The starting design was a helical minibinder of 91 residues, modelled against a bacterial acylphosphatase. Every structure and every effect on binding described here was computed rather than measured.

Target sequence: METRCYTVTGRVQGVGFRFTARQTARKLEIKGWVRNNPDGSVTVLAHAERHALDALESFLQRGPYGARVDGVDVEIVENTDVGEEFHVRH

Starting binder sequence: MSEREIAEAILKIMKKYVKAAKKISPKLAKKFEKLVKELKEIIEKGEYEKIPELNQKKNDAIDDGMLEIQKDKKVRKEFAKLNEEYYKVSQ

Computed backbone of the complex, before any changes:
């Protein structure tokens, strides 16, 4: 189990990114959250086994229909409050 | 473009969001109608610093309605086109 913090850049807001990220994360039993940042990027905090995180990461690099993902930055983080489920944060 | 010209361009796109949303969800359409009213007030009062918050409300509305949007391929493509137009004028 580890926690990854993703920063997704590109045309990634207003394209259903948070919705599809949540659906993907819930299918993979990933805990954490996703939010839109003021600078137009999206942050995803995800806590799970590495194989589940790798699958989520592959989705983040593709993005949903209508998105243009320019980059996915990843950082391993410690001692984060991820809760029991995966939520959209506002 | 001036702040007013940008806001007027956004208003035109927001009205198109209303028309597209009416095809699939009255609830989603009402969310965009509220944003149209809010944007008209922003323009009338010259309160352009509120547009970033309005942009986030628009993004939230689209995410909240994504189940309905995805069910109709024509509407999904229409929303994708509108999202691109919105992005370009909001640069």
């Amino acid at each position: 189990m580890e926690t990854r913090c993703y920063t997704v850049t590109g045309r990634v807001q207003g394209v259903g990114f948070r919705f599809t990220a949540r659906q993907t994360a819930r299918k993979l039993e990933i805990k954490g959250w996703v939010r839109n940042n003021p600078d137009g990027s999206v942050t995803v905090l995800a806590h799970a086994e590495r194989h589940a995180l790798d699958a989520l990461e592959s989705f983040l690099q593709r993005g949903p229909y209508g998105a243009r993902v320019d980059g996915v930055d990843v950082e391993i983080v410690e001692n984060t409050d991820v809760g029991e489920e995966f939520h959209v944060r506002h | 473009m001036s702040e007013r010209e940008i806001a007027e361009a956004i208003l035109k796109i927001m009205k198109k969001y209303v028309k597209a949303a009416k095809k699939i969800s009255p609830k989603l359409a009402k969310k965009f109608e509220k944003l149209v009213k809010e944007l008209k007030e922003i323009i009338e009062k010259g309160e352009y610093e509120k547009i970033p918050e309005l942009n986030q409300k628009k993004n939230d509305a689209i995410d909240d309605g994504m189940l309905e949007i995805q069910k109709d391929k024509k509407v999904r493509k229409e929303f994708a086109k509108l999202n691109e137009e919105y992005y370009k004028v909001s640069q």

The binder's helix 3 lay along the target loop from Q13 to G16 and the helix that follows it. Binder Q56 and N59 hydrogen-bonded to target Q13, while D60 and D63 formed salt bridges with target R18. Binder I62, M66 and L67 covered a patch made of target G14, G16 and F19. From helix 4, R76 rested against target Y65, N83 hydrogen-bonded to the backbone of target G14, and Y87 lay against target R11.

Each step was made on the parent sequence, meaning the best design up to that point, and was compared with it.

## Step 1: D60E+M66Q

D60E+M66Q, both in helix 3, ranked lower than the starting design and was dropped. D60 had paired with target R18 and touched H90, and M66 had covered target G16 and F19. The variant could not be placed reliably on the target. A longer acid may have misaligned the salt bridge, or a polar amide may have suited the F19 ring less than methionine, but the effects could not be separated.

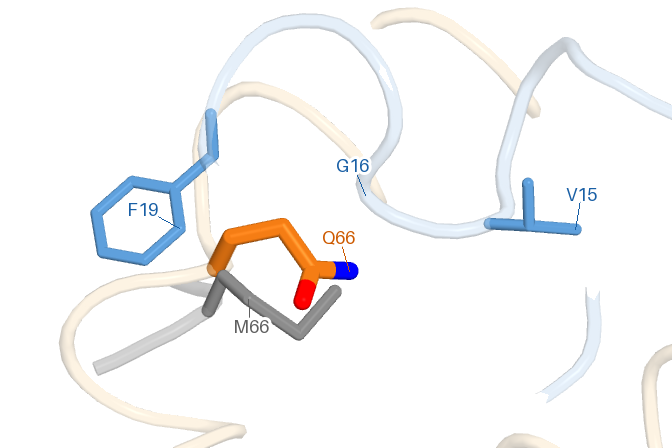
M66Q near target V15, G16 and F19, with the old side chain in gray, the new one in orange and target residues in blue. The close-ups each come from a single predicted structure, whose polar contacts are dashed; the text goes by what most predictions agree on, which may be fewer bonds.

## Step 2: K15E

K15E left the ranking essentially unchanged and was not kept. Neither lysine nor glutamate at this helix 1 position made lasting contact with the target, which probably explains why even a charge reversal mattered so little.

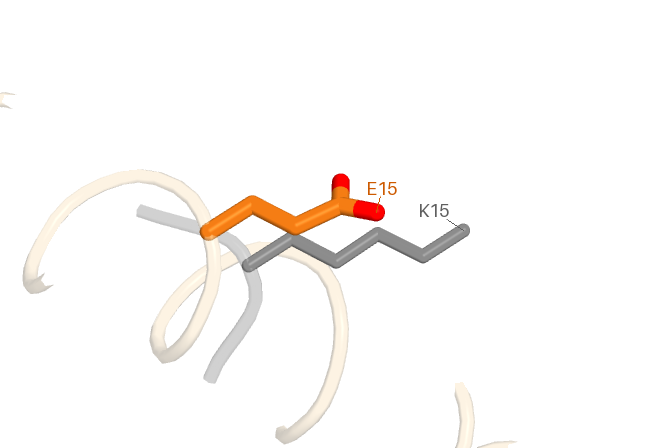
K15E, with no target residue close enough to be drawn.

## Step 3: D60S

D60S ranked far lower than the parent sequence. Aspartate had met target R18 and H90, whereas the serine variant had no dependable predicted binding mode. Serine is short and neutral, so it cannot form a salt bridge with arginine, a likely reason for the drop.

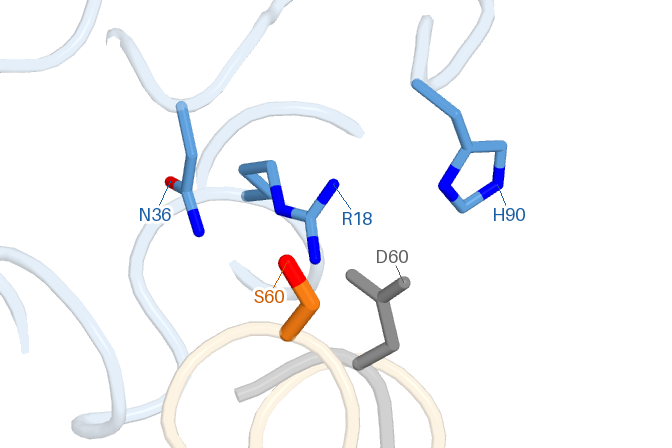
D60S beside target R18, N36 and H90.

## Step 4: D60F

D60F underperformed in silico by a wide margin, and D60 stayed. The variant's position on the target was too uncertain for its contacts to be read. An aromatic ring can in principle lie against arginine or histidine, but here it apparently could not replace the carboxylate that faced target R18 and H90.

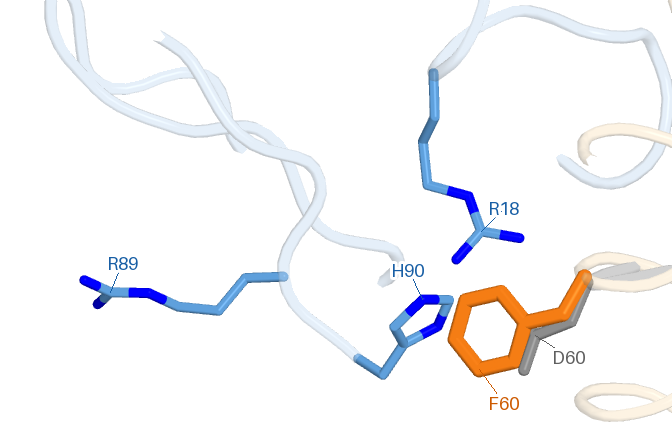
D60F laid onto the parent's pose, with target R18, R89 and H90.

## Step 5: N83Q+E84D

N83Q+E84D, in helix 4, ranked higher and became the parent sequence. N83 had hydrogen-bonded to the backbone of target G14; the longer Q83 reached the backbone of Q13 and lay against G14. E84 had only grazed target R11, while D84 formed a salt bridge with it. Elsewhere, binder K77 gained contact with target Y65, and Q56 lost its hydrogen bond to target Q13. Either substitution could have supplied the gain, and this step alone did not distinguish them.

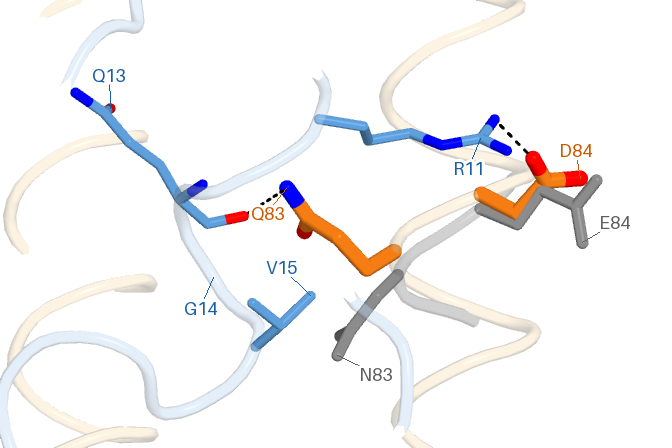
N83Q+E84D with target R11, Q13, G14 and V15.

## Step 6: K77Y+Q83E

With K77Y+Q83E, the design ranked far lower, and both substitutions were discarded. K77 had leaned on target Y65 and Q83 had engaged target Q13 and G14, but no trustworthy complex emerged for the variant. Glutamate lacks glutamine's hydrogen bond donor and may have been a poor partner for the loop backbone. The bulky tyrosine could also have contributed.

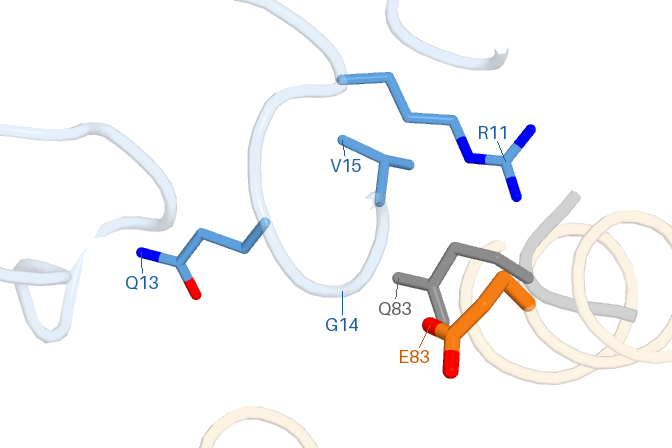
Q83E near target R11, Q13, G14 and V15.

## Step 7: R76H

R76H strongly outperformed the parent sequence in silico and was carried forward. Both side chains at this helix 4 position lay against target Y65. Elsewhere, binder D84 settled against target R11, and D63 regained a contact with target G16 seen in the starting design. A shorter, largely neutral side chain may fit beside the tyrosine better than a long, charged one, although the modest contact changes do not fully explain so large a gain.

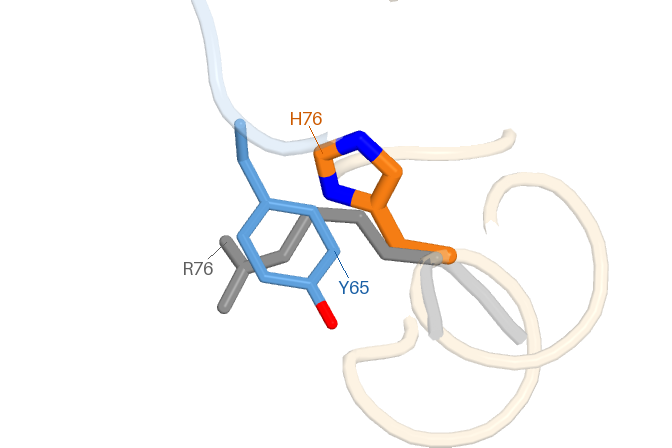
R76H next to target Y65.

## Step 8: I62S

I62S, in helix 3, ranked far lower and was rejected. Serine still touched target G14, as isoleucine had, but its neighbours changed partners. Binder D63 gained hydrogen bonds to the backbone of target G14 and V15, while N59 lost its backbone hydrogen bond with target R18 and D60 lost contact with H90. Isoleucine's nonpolar bulk may have held the helix in position over a glycine, which has no side chain to fill the gap.

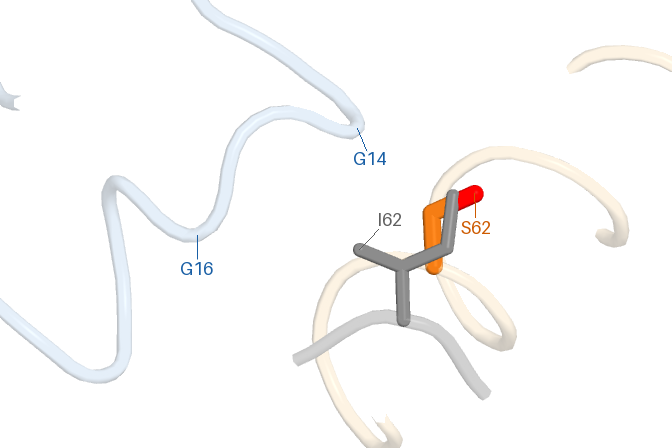
I62S with target G14 and G16.

## Step 9: Q70Y

Q70Y underperformed heavily in silico, so Q70 remained. This helix 3 glutamine had only brushed target F19 and T20, and tyrosine found no lasting contact at all. Binder N59 lost its backbone hydrogen bond with target R18, and the packing of D63 against target G16 and of D84 against target R11 disappeared. A large ring at the rim may have disturbed how the whole binder sat.

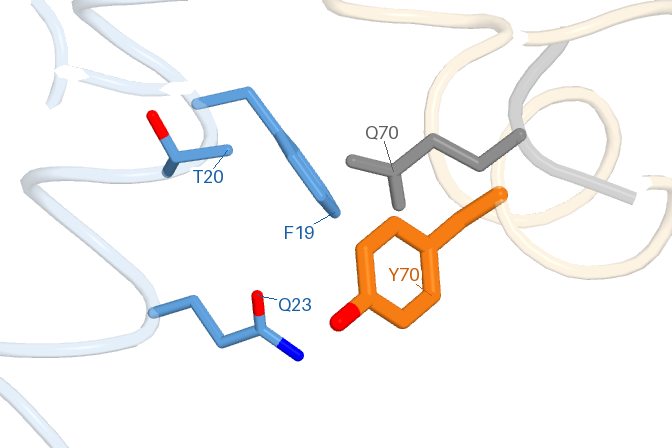
Q70Y near target F19, T20 and Q23.

## Step 10: D60Y

D60Y ranked far lower than the parent sequence and was set aside. By then, D60 was hydrogen-bonding to target H90 as well as touching it and pairing with R18. The tyrosine variant yielded no reliable placement. Its hydroxyl can hydrogen-bond, but it sits on a large, uncharged ring, so it probably shared phenylalanine's difficulty.

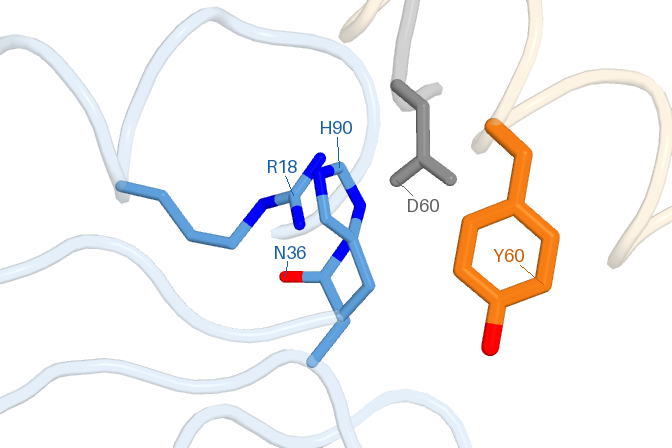
D60Y beside target R18, N36 and H90.

## Step 11: K77R

K77R ranked about level with the parent sequence, which was retained. Arginine rested on target Y65 just as lysine had. Both offer a long chain with a positive tip, and this helix 4 site appeared not to distinguish them.

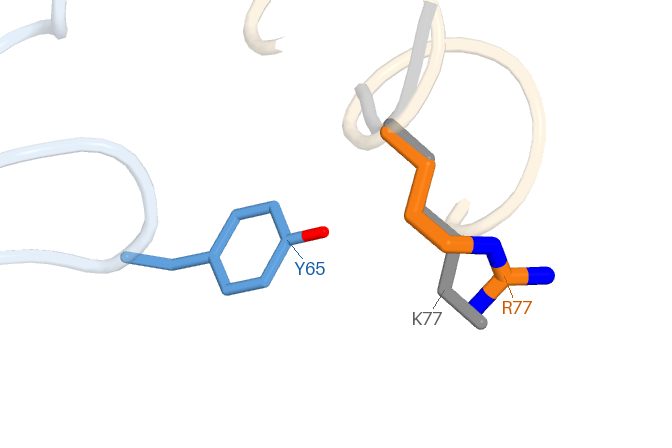
K77R alongside target Y65.

## Step 12: L67M

The ranking hardly moved with L67M, and leucine stayed. Either side chain reached from helix 3 to target F19. The ring seemed to accept a branched or an unbranched hydrophobic partner of similar size.

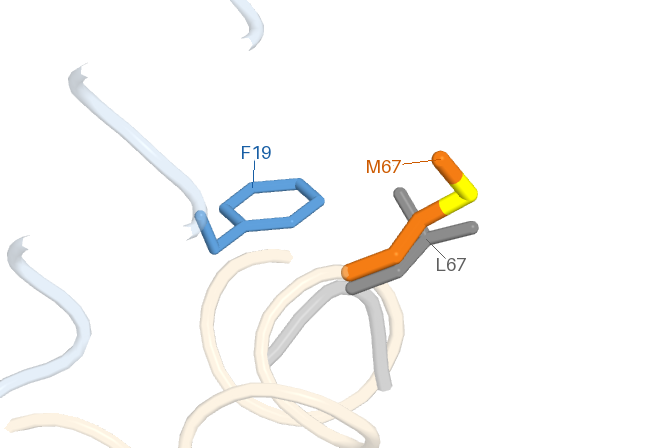
L67M against target F19.

## Step 13: N59L

N59L, in helix 3, ranked far lower and was not adopted. Leucine kept the backbone hydrogen bond with target R18 and still touched Q13, but lost the hydrogen bond to Q13 and the contact with G14. Other binder residues lost interactions too: D63 its packing against target G16, A80 its contact with target Y65, and Q83 its bond to the Q13 backbone. Leucine is close to asparagine in size, which suggests that the polar amide helped anchor the loop.

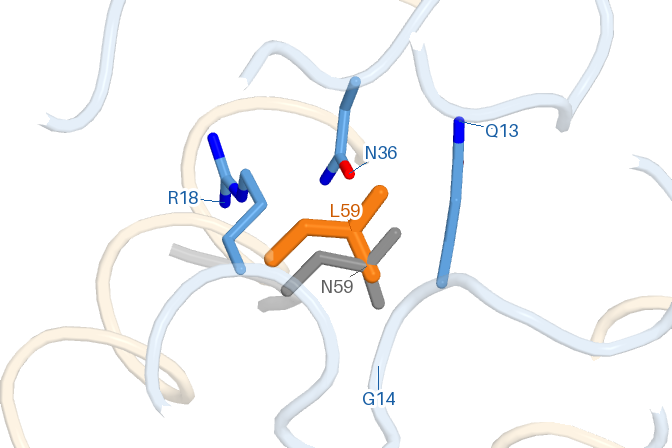
N59L among target Q13, G14, R18 and N36.

## Step 14: H76L

H76L performed on a par with the parent sequence in silico, and H76 was kept. Leucine took over histidine's contact with target Y65, so an aromatic ring was apparently unnecessary. The gain in step 7 more likely came from removing arginine's length or charge than from anything unique to histidine.

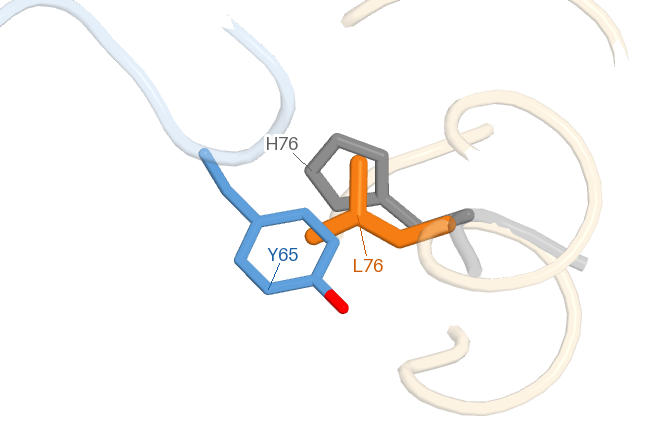
H76L next to target Y65.

## Step 15: K77E

K77E made no appreciable difference to the ranking and was not carried forward. Glutamate lay against target Y65 as lysine had, and binder D63 added a hydrogen bond to the backbone of target R18. Since lysine, arginine and glutamate ranked alike, the contact probably depended on their hydrocarbon stems more than on their charge.

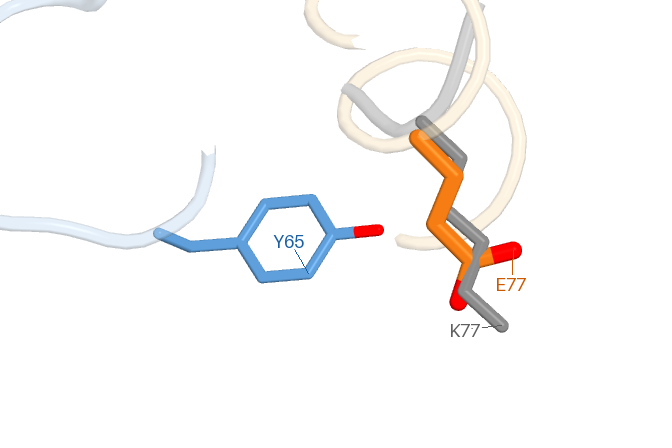
K77E with target Y65.

## Step 16: I10K+N59D

I10K+N59D underperformed in silico, leaving the parent sequence in place. Position 10, in helix 1, had no persistent target contact before or after. D59 preserved asparagine's contacts with target Q13 and G14 and the backbone bond with R18, but not the hydrogen bond to Q13, and binder D63 stopped packing against target G16. The missing hydrogen bond echoed step 13. However, lysine in place of a hydrophobic residue could also have unsettled the binder's fold, so the cause remained open.

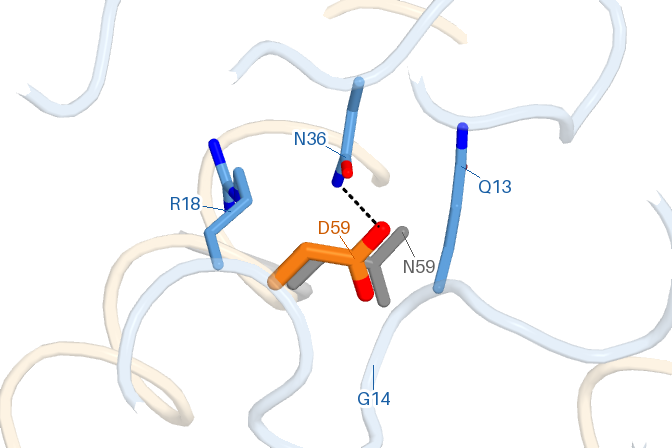
N59D near target Q13, G14, R18 and N36.

## Step 17: D84E

D84E ranked higher and gave a new parent sequence, restoring the starting residue at this helix 4 position. E84 still lay against target R11 but lacked aspartate's salt bridge, while binder D63 gained a hydrogen bond to the backbone of target R18. That bond had also appeared in step 15 without benefit, so the contacts do not clearly explain the gain. The result suggests that the R11 salt bridge was dispensable and that N83Q drove step 5, though position 76 had changed in between.

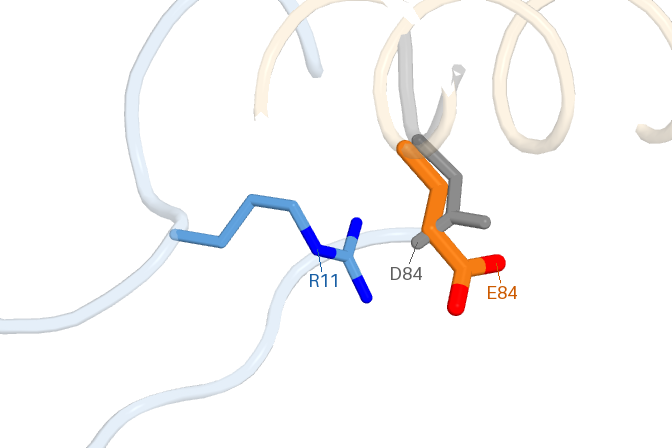
D84E beside target R11.

## Step 18: D60W

D60W ranked far lower, and aspartate was retained. Tryptophan spread over target R18, V88 and H90 and kept a hydrogen bond to H90, but the salt bridge with R18 was gone. Binder N59 and D63 also lost their backbone hydrogen bonds with target R18, and D63 its packing against G16. Covering more surface apparently did not make up for losing a compact negative charge.

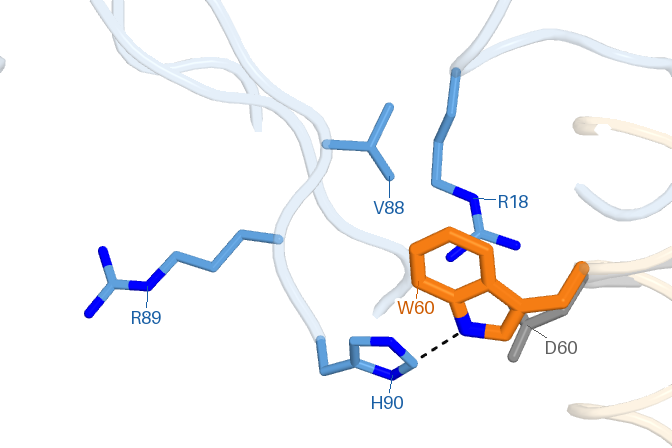
D60W with target R18, V88, R89 and H90.

## The resulting design and what the target favors

The best design was the one from step 17. It differed from the start by R76H+N83Q, ranked far higher, and had a confidently predicted interface.

Final binder sequence: MSEREIAEAILKIMKKYVKAAKKISPKLAKKFEKLVKELKEIIEKGEYEKIPELNQKKNDAIDDGMLEIQKDKKVHKEFAKLQEEYYKVSQ

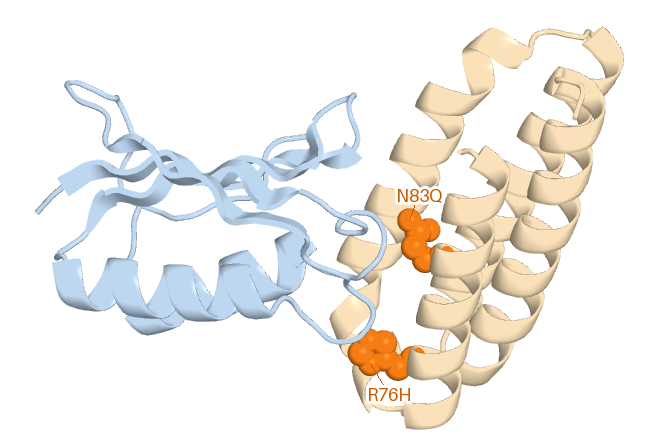
The final complex, with the target in pale blue, the binder in pale orange and the side chains changed by R76H+N83Q as orange spheres.

On helix 3, the predictions favored short acids at binder positions 60 and 63, both paired with target R18. Serine and the aromatic residues tried at position 60 all ranked far lower, whereas the case for D63 rests on its contacts alone. Position 59 did best with an amide that hydrogen-bonded to target Q13, and position 62 with nonpolar bulk over target G14. Hydrophobic residues at 66 and 67 covered target F19, with leucine and methionine about equal at 67.

On helix 4, the predictions favored histidine or leucine over arginine at position 76, facing target Y65, and probably glutamine at 83, reaching the backbone of target Q13 and lying across G14 and V15. Glutamate was preferred to aspartate at 84, where it joined Y87 against target R11. Position 77 accepted either charge.

For predicted affinity, the clearest things to avoid were removing the charge at binder position 60, putting leucine at 59, shrinking 62 to serine and adding tyrosine at 70. Q83E, N59D, D60E and M66Q also call for caution, although each ranked lower only as part of a pair.